# Nanobody substitutions against a Limnobacter thermostable hemolysin

The target is thermostable hemolysin from Limnobacter.

Target sequence, possibly a single domain: MKPFQYHTRQQPTGSLPVIQEPCAEAKIRQFIADTFQHHYGATIESYCDRLIGVCSPQGSMLAAAGYNLAEDGPLFLEQYLDMPLEQQIQQQLGLEIARSEIAEVGNLAALQAGGARMLIEMMTQRLHQEGRRWVAFTATKSLINSFHRMGLSPVILAPAKPERVKNPKAWGSYYQQNPHVAIGDIQLGHARLGGQQ

Starting nanobody, numbered sequentially along the chain: EVQLVESGGGLVQAGGSLRLSCAASGSISTPFESRWYRQAPGKQRELVASIHSAGFINYVDSVKGRFTISRDNAENTLYLQMNSLKPEDTAVYYCWDFYLDGGRTKYWGQGTQVTVSS

Co-folded model of the target and the binder:
């Protein structure tokens, strides 16, 4: 029995390869851990409930991310807030939303900007297909800039302060990047990334 | 490491009341959020009530005005006061605690049976 196989679709538009079968979760976890260690000196203490990886045709992992569904329980980023996320959104945007509409993306890891862009595109499509309207994440300035380069404008809700987590030392230099809790409208993102103008 | 033990279930006539308790042991902190779930025969487990560490409370529509969730942090105990009970409230009731201590960790209680006779 073969443990895992990658499938490559021909995408001549300069897109990175699309993985048609799931990567081994252990490979995804290791890639995330290595990337955070390399960039921040951070040790991963937890992973999101669901993990996704993107591989090249040669089998090298280029990017990975995880997501949690807000209906399943508190989100990791909610420890940075003084209220549940849907109440923060209502207060700031005037929208009444259900937790079933919200997903958190975390454990974002990429070796290069092309990998990050492809992951953002794939995550947006996946969450749209699952009926999620809002994506929430903790973002450094670099990640916010990547969204802007893709024509996306996440809404900033709050700083992600290290005093709010139990073990900020495990994050290495991550908080030196002044991360913020941000949200995006998956429906708008899907329309823009899918070429619907 | 954290163990949750429900108590207070039993058989009660329609219109009656029960108070469920859920005692947590093995934890030195309070949960970020606590919940009561229930599962009736032949149905999926459903959320009944939730209480956030900042005091925000939610109920499923079918129990609003009849059930009250509360938490005693000194006793590390979660409560569900159930008034005006109906046969439709018959289920196994589970408590659930969620901690955000370096990760996302959830614990389930074993469940306590509530039976409401007509």
């Amino acid at each position: 029995m073969k443990p895992f196989q990658y499938h490559t679709r021909q995408q001549p538009t300069g897109s990175l390869p699309v993985i048609q079968e799931p990567c081994a979760e252990a490979k995804i976890r290791q890639f995330i851990a290595d990337t955070f260690q390399h960039h921040y000196g951070a040790t991963i203490e937890s992973y999101c409930d669901r993990l996704i990886g993107v591989c090249s045709p040669q089998g090298s992992m280029l990017a990975a991310a995880g997501y949690n569904l807000a209906e399943d329980g508190p989100l990791f980023l909610e420890q940075y807030l003084d209220m549940p996320l849907e109440q923060q959104i209502q207060q700031q945007l005037g929208l009444e939303i259900a937790r079933s509409e919200i997903a958190e993306v975390g454990n974002l890891a990429a070796l290069q900007a092309g990998g990050a862009r492809m992951l953002i595109e794939m995550m947006t499509q996946r969450l749209h297909q699952e009926g999620r309207r809002w994506v929430a994440f903790t973002a450094t300035k670099s990640l916010i800039n990547s969204f802007h380069r893709m024509g996306l404008s996440p809404v900033i809700l709050a700083p992600a302060k290290p005093e709010r987590v139990k073990n900020p030392k495990a994050w290495g230099s991550y908080y030196q990047q002044n991360p913020h809790v941000a949200i995006g409208d998956i429906q708008l993102g899907h329309a823009r990334l899918g070429g619907q103008q | 490491e954290v163990q949750l033990v429900e108590s207070g279930g039993g058989l009660v006539q329609a219109g009656g009341s029960l108070r469920l308790s859920c005692a947590a042991s093995g934890s030195i902190s309070t949960p970020f959020e606590s919940r009561w779930y229930r599962q009736a025969p032949g149905k999926q487990r459903e959320l009944v009530a939730s209480i956030h560490s900042a005091g925000f409370i939610n109920y499923v529509d079918s129990v609003k005005g009849r059930f009250t969730i509360s938490r005693d942090n000194a006793e590390n105990t979660l409560y569900l006061q159930m008034n005006s009970l109906k046969p439709e409230d018959t289920a196994v009731y589970y408590c659930w605690d969620f901690y955000l201590d370096g990760g996302r960790t959830k614990y389930w209680g074993q469940g306590t049976q509530v039976t409401v006779s007509s």

All structures and binding effects described here were computed, not measured.

## 1. F32W

F32W ranked lower than the starting design and was dropped. In the nanobody's CDR1, F32 lay against target P74, E78 and Q79, and tryptophan met the same residues. The larger ring found no new partner, though the contacts do not explain why it did worse.

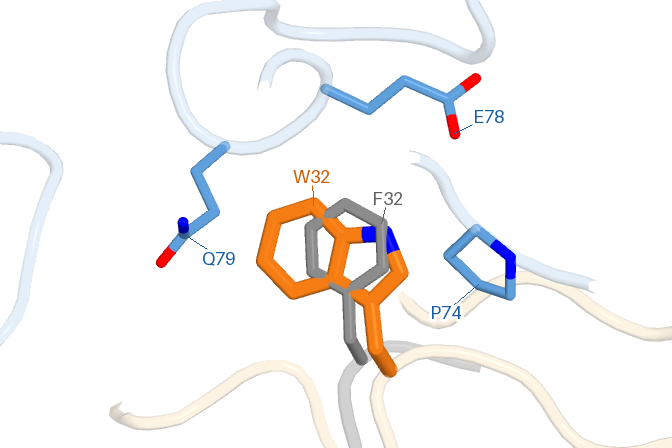
F32W, with the old side chain in gray, the new one in orange and target P74, E78 and Q79 in blue. Throughout, dashed lines are the polar contacts of just the one model drawn; a bond that most other predictions lack is treated as absent in the text.

## 2. S53R

S53R was predicted to be beneficial, and this variant became the best design so far. Neither side chain at this CDR2 position made a consistent target contact in this comparison, leaving the gain unexplained. Extra positive charge may suit a target site rich in acidic residues.

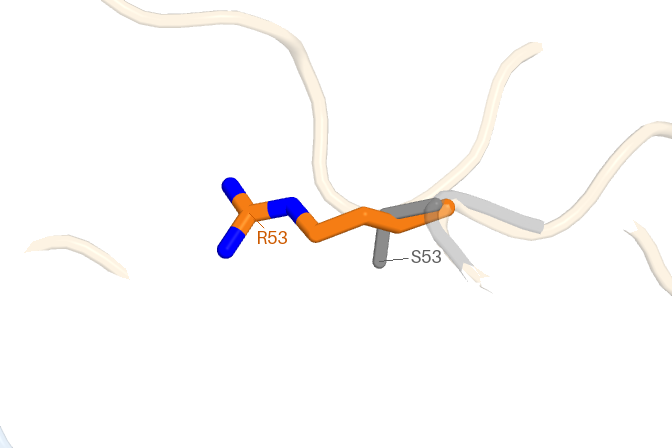
S53R, with no target residue near enough to draw.

## 3. E33Y

E33Y scored far below the best design so far. The CDR1 glutamate had rested on target P74, whereas the tyrosine variant could not be placed reliably on the target. A bulky ring may fit poorly here, but there was no trustworthy structure to check this against.

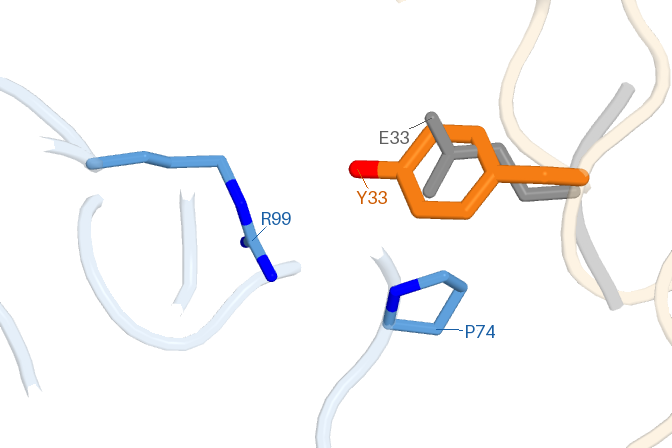
E33Y, shown with target P74 and R99.

## 4. H52V

With H52V, predicted binding was essentially unchanged, so histidine stayed. H52 in CDR2 sat against target P84, while the smaller valine only grazed P84 and D82. Nanobody A54 gained contact with target D82, and L100 with target L75 and F76, but W96 lost target G73. These changes may have balanced out.

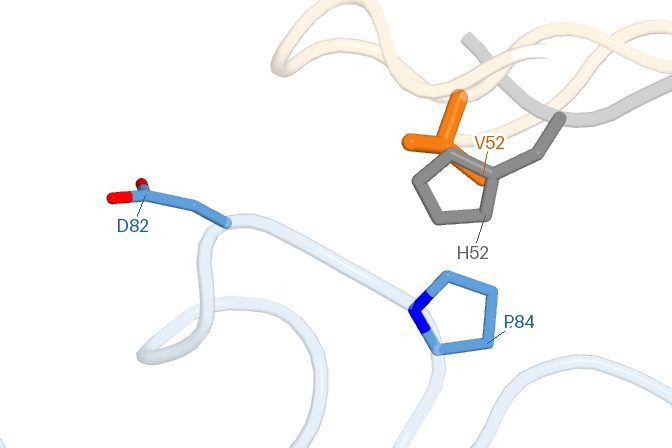
H52V, shown with target D82 and P84.

## 5. H52R

H52R was expected to enhance affinity and was carried forward with S53R. Arginine preserved the contact with target P84 and added a salt bridge to target E78. Its reach and charge probably explain the gain, despite the like charge of target R99 nearby.

Elsewhere, nanobody L100 settled against target L75 and F76, D101 formed a salt bridge with target K166, and R35 was no longer near target R99. Nanobody W96 lost its contacts with target G73 and P74.

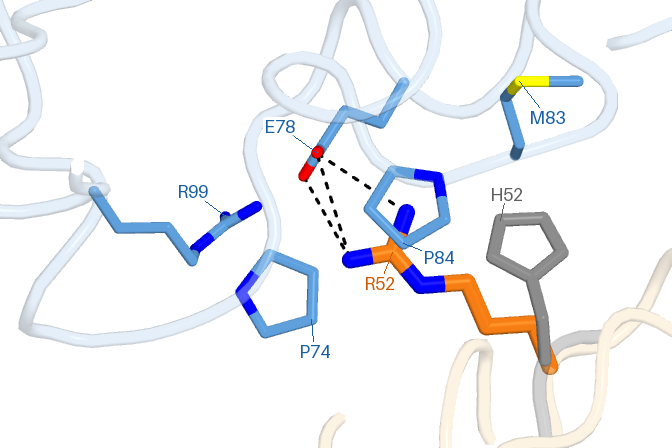
H52R, with the old binder overlaid on the new pose, beside target P74, E78, M83, P84 and R99.

## 6. E33Q

Predicted binding was reduced by E33Q, and the glutamate was kept. Glutamine still lay against target P74, although nanobody L100 lost contact with target L75. Since the two side chains are similar in size, the negative charge may matter, but E33 showed no salt bridge to confirm this.

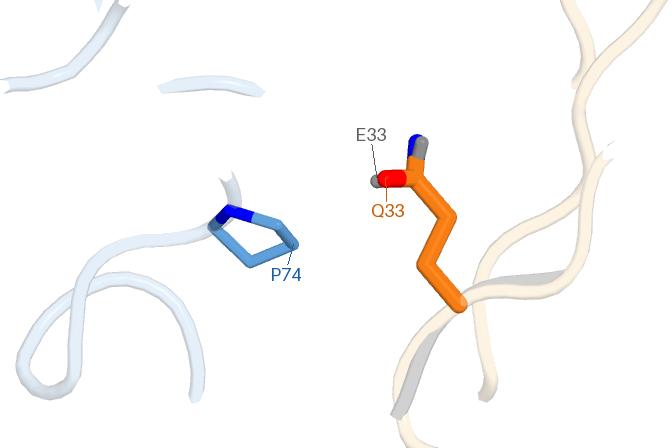
E33Q, shown with target P74.

## 7. I28D

I28D was predicted to be neutral and was not adopted. The CDR1 isoleucine only brushed target K166, and aspartate made no lasting contact. Placing an acid in the neighborhood of a lysine was not enough to create a salt bridge.

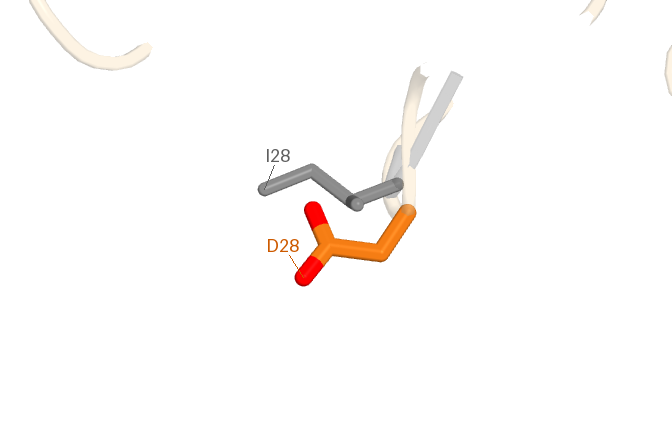
I28D, with no target residue within drawing distance.

## 8. R104K

R104K ranked far lower than the best design so far. In CDR3, R104 had formed a salt bridge with target D49, lain against D49, N68 and F76, and hydrogen-bonded to N68 and the backbone of G73 and P74. Lysine held none of these contacts. Nanobody F98 also lost target G73, and L100 lost target L75.

Charge alone therefore seems insufficient. Arginine's flat guanidinium group can donate hydrogen bonds across a broad edge, a geometry that lysine's amine cannot copy.

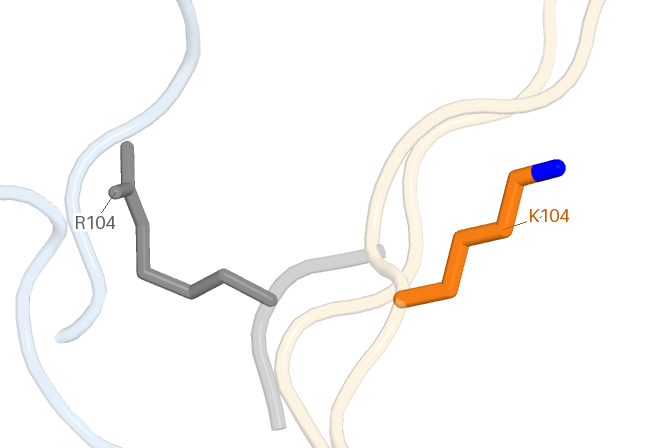
R104K, with the old binder overlaid on the new pose and no target residue near enough to draw.

## 9. F98Y+R104Q

The pair F98Y+R104Q was predicted to be strongly deleterious. In CDR3, Y98 kept the phenylalanine's contact with target P74 but lost G73. Q104 retained only a hydrogen bond to target N68, and the salt bridge from nanobody D101 to target K166 disappeared. Neutral glutamine cannot replace an ion pair, which makes R104Q a plausible cause, but this variant did not separate the substitutions.

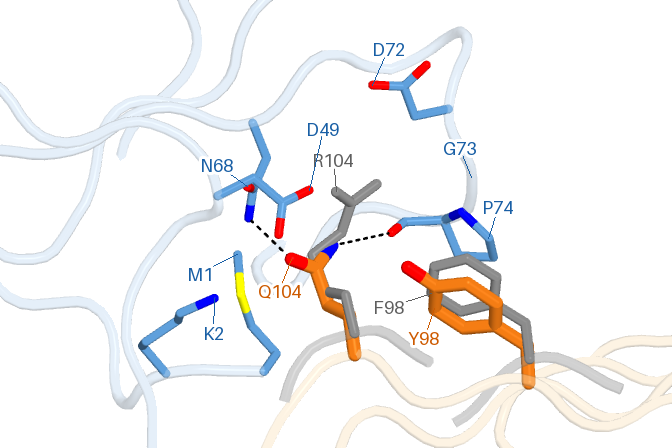
F98Y+R104Q, shown with target residues including D49, N68, G73 and P74.

## 10. E33S+R52Y

E33S+R52Y was expected to reduce affinity greatly. The short serine only skimmed target P74, while tyrosine stayed against target P84 without the salt bridge to E78. Nanobody A54 gained contact with target D82, apparently too little to compensate. Either substitution could have contributed to the drop.

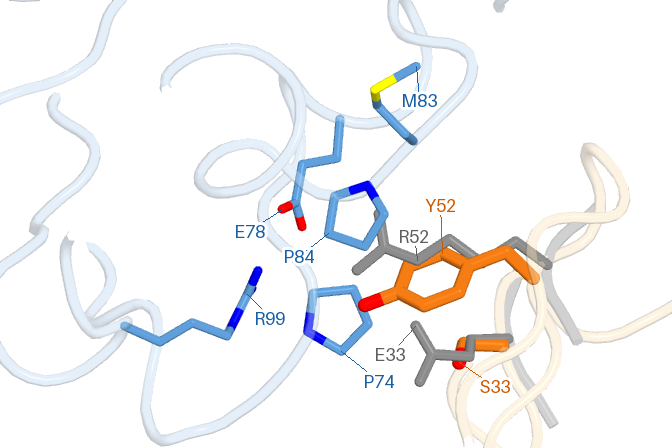
E33S+R52Y, shown with target P74, E78, M83, P84 and R99.

## 11. R52Y

R52Y alone scored far below the best design so far, so a large loss did not require E33S. Tyrosine again kept target P84 and gave up the E78 salt bridge, while nanobody R104 lost its packing against target D49. Histidine and valine had also lacked the E78 bridge, supporting the inference that it gives arginine its advantage.

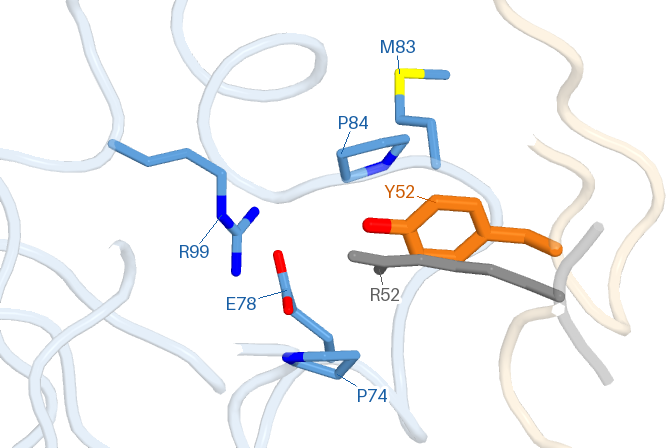
R52Y, shown with target P74, E78, M83, P84 and R99.

## 12. T30D+T105R

Predicted binding improved with T30D+T105R, and both joined H52R and S53R in the best design so far. Neither threonine had engaged the target consistently. D30 in CDR1 now lightly touched target K166, while R105 in CDR3 had no stable partner.

The salt bridge from nanobody D101 to target K166 was lost, as were R104's packing against target D49 and its hydrogen bond to N68, although the D49 salt bridge survived. These contacts do not account for the gain. Longer-range electrostatics might, but neither substitution can be credited alone.

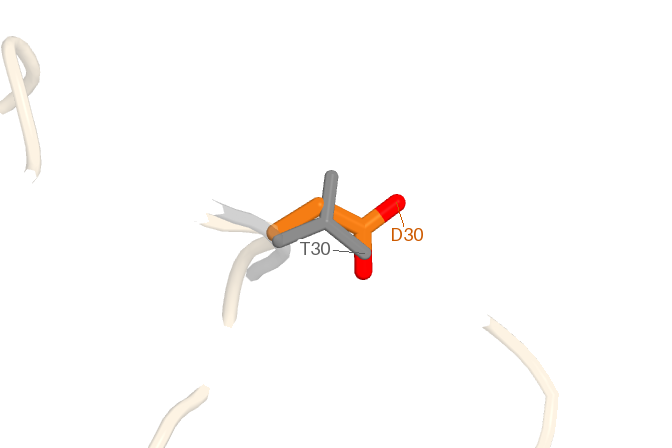
T30D, with no target residue close enough to show.

## 13. R104S

R104S was predicted to be highly deleterious. In the best design so far, R104 paired with target D49, lay against N68 and hydrogen-bonded to the backbone of L69, G73 and P74. Serine, presumably too short to reach them, made no persistent contact. Nanobody F98 also lost target G73.

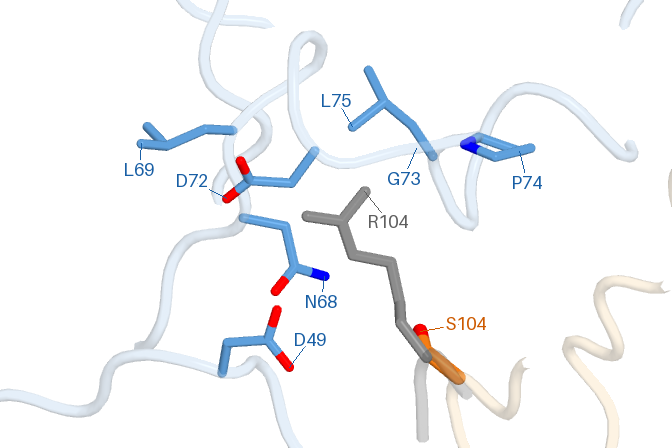
R104S, shown with target D49, N68, L69, D72, G73, P74 and L75.

## 14. G103W+R104E

The G103W+R104E variant ranked far lower and was discarded. In CDR3, the glycine's backbone hydrogen bond to target S46 gave way to tryptophan packing against target E45. E104 lost the arginine's partners and formed a salt bridge with target K2 instead.

Nanobody W96 regained target P74, but R53 lost a hydrogen bond it had by then acquired to target Q79, and F98 and L100 lost target G73 and L75, respectively. Reversing the charge near target D49 was probably costly, though the tryptophan's share is unknown.

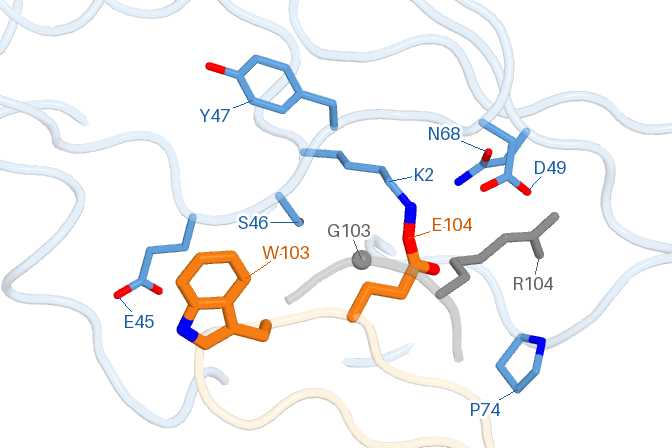
G103W+R104E, shown with target K2, E45, S46, Y47, D49, N68 and P74.

## 15. R52Y

R52Y, now on the background containing T30D+T105R, again greatly reduced predicted binding. Contact with target P84 remained and the E78 salt bridge vanished. Nanobody R53 lost its hydrogen bond to target Q79, and R104 traded a hydrogen bond to the target's L69 backbone for one to N68. The missing E78 bridge was common to both backgrounds, making it the likeliest cause.

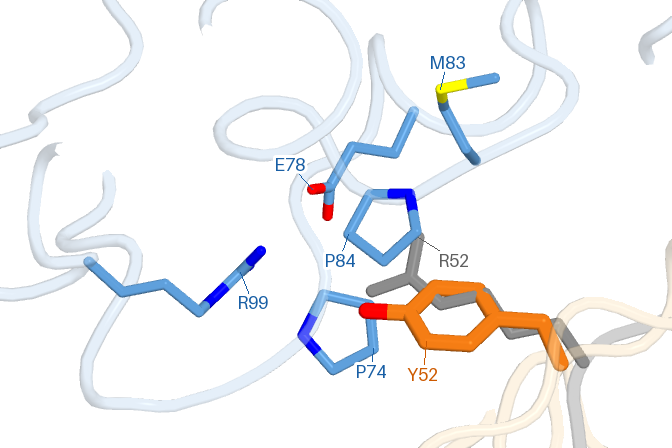
R52Y, with target P74, E78, M83, P84 and R99 drawn around it.

## 16. R104T

R104T scored far below the best design so far, so arginine stayed. Threonine kept no regular contact with the target, and nanobody L100 lost target L75. The neighboring R105 took over the salt bridge to target D49 without rescuing the variant, which suggests that R104's hydrogen bonds and placement matter alongside its charge.

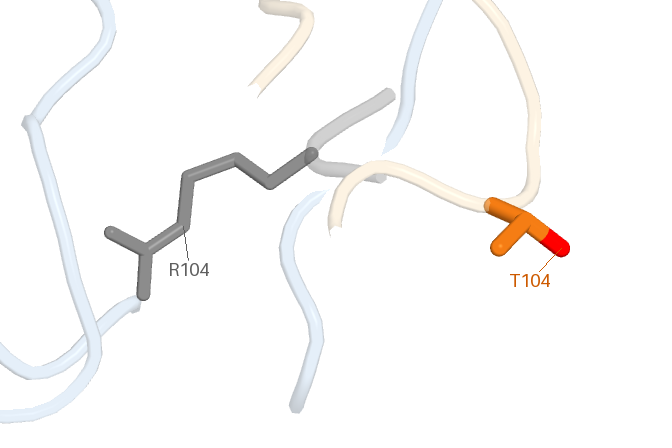
R104T, with the old binder overlaid on the new pose and no target residue close enough to show.

## The final design and what the predictions favor

The best design overall carried T30D+H52R+S53R+T105R. It ranked far higher than the starting nanobody, and its interface was predicted with confidence.

Final sequence: EVQLVESGGGLVQAGGSLRLSCAASGSISDPFESRWYRQAPGKQRELVASIRRAGFINYVDSVKGRFTISRDNAENTLYLQMNSLKPEDTAVYYCWDFYLDGGRRKYWGQGTQVTVSS

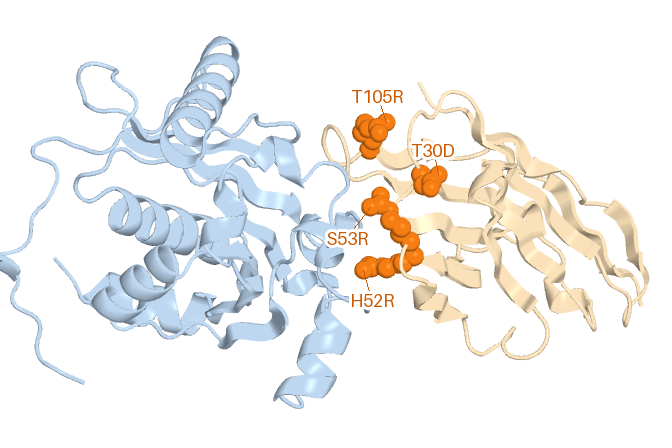
The final complex, with the target in pale blue, the binder in pale orange and side chains that differ from the start as orange spheres.

Above all, the predictions favor arginine at nanobody positions 104 and 52. R104 pairs with target D49 and hydrogen-bonds to the backbone of L69, G73 and P74, while R52 pairs with target E78 and rests on P84. Arginine is also preferred to serine at position 53, which ended with a hydrogen bond to target Q79. D30 and R105 are supported only as a pair.

Aromatic and aliphatic side chains supply most of the modelled packing: F32 on target P74, E78 and Q79; F56 on target M83, P84 and Q87; F98 on target G73 and P74; and L100 on target L75, F76 and Q79. The nanobody's G103 backbone hydrogen-bonds to target S46, and its K106 to the backbone of target D72. Of these positions, only 32 was varied alone, and phenylalanine outranked tryptophan. Next to it, glutamate is the favored residue among those tried at position 33.

The predictions argue against tyrosine at position 52, glutamine or especially tyrosine at position 33, and every replacement tried for R104, even lysine.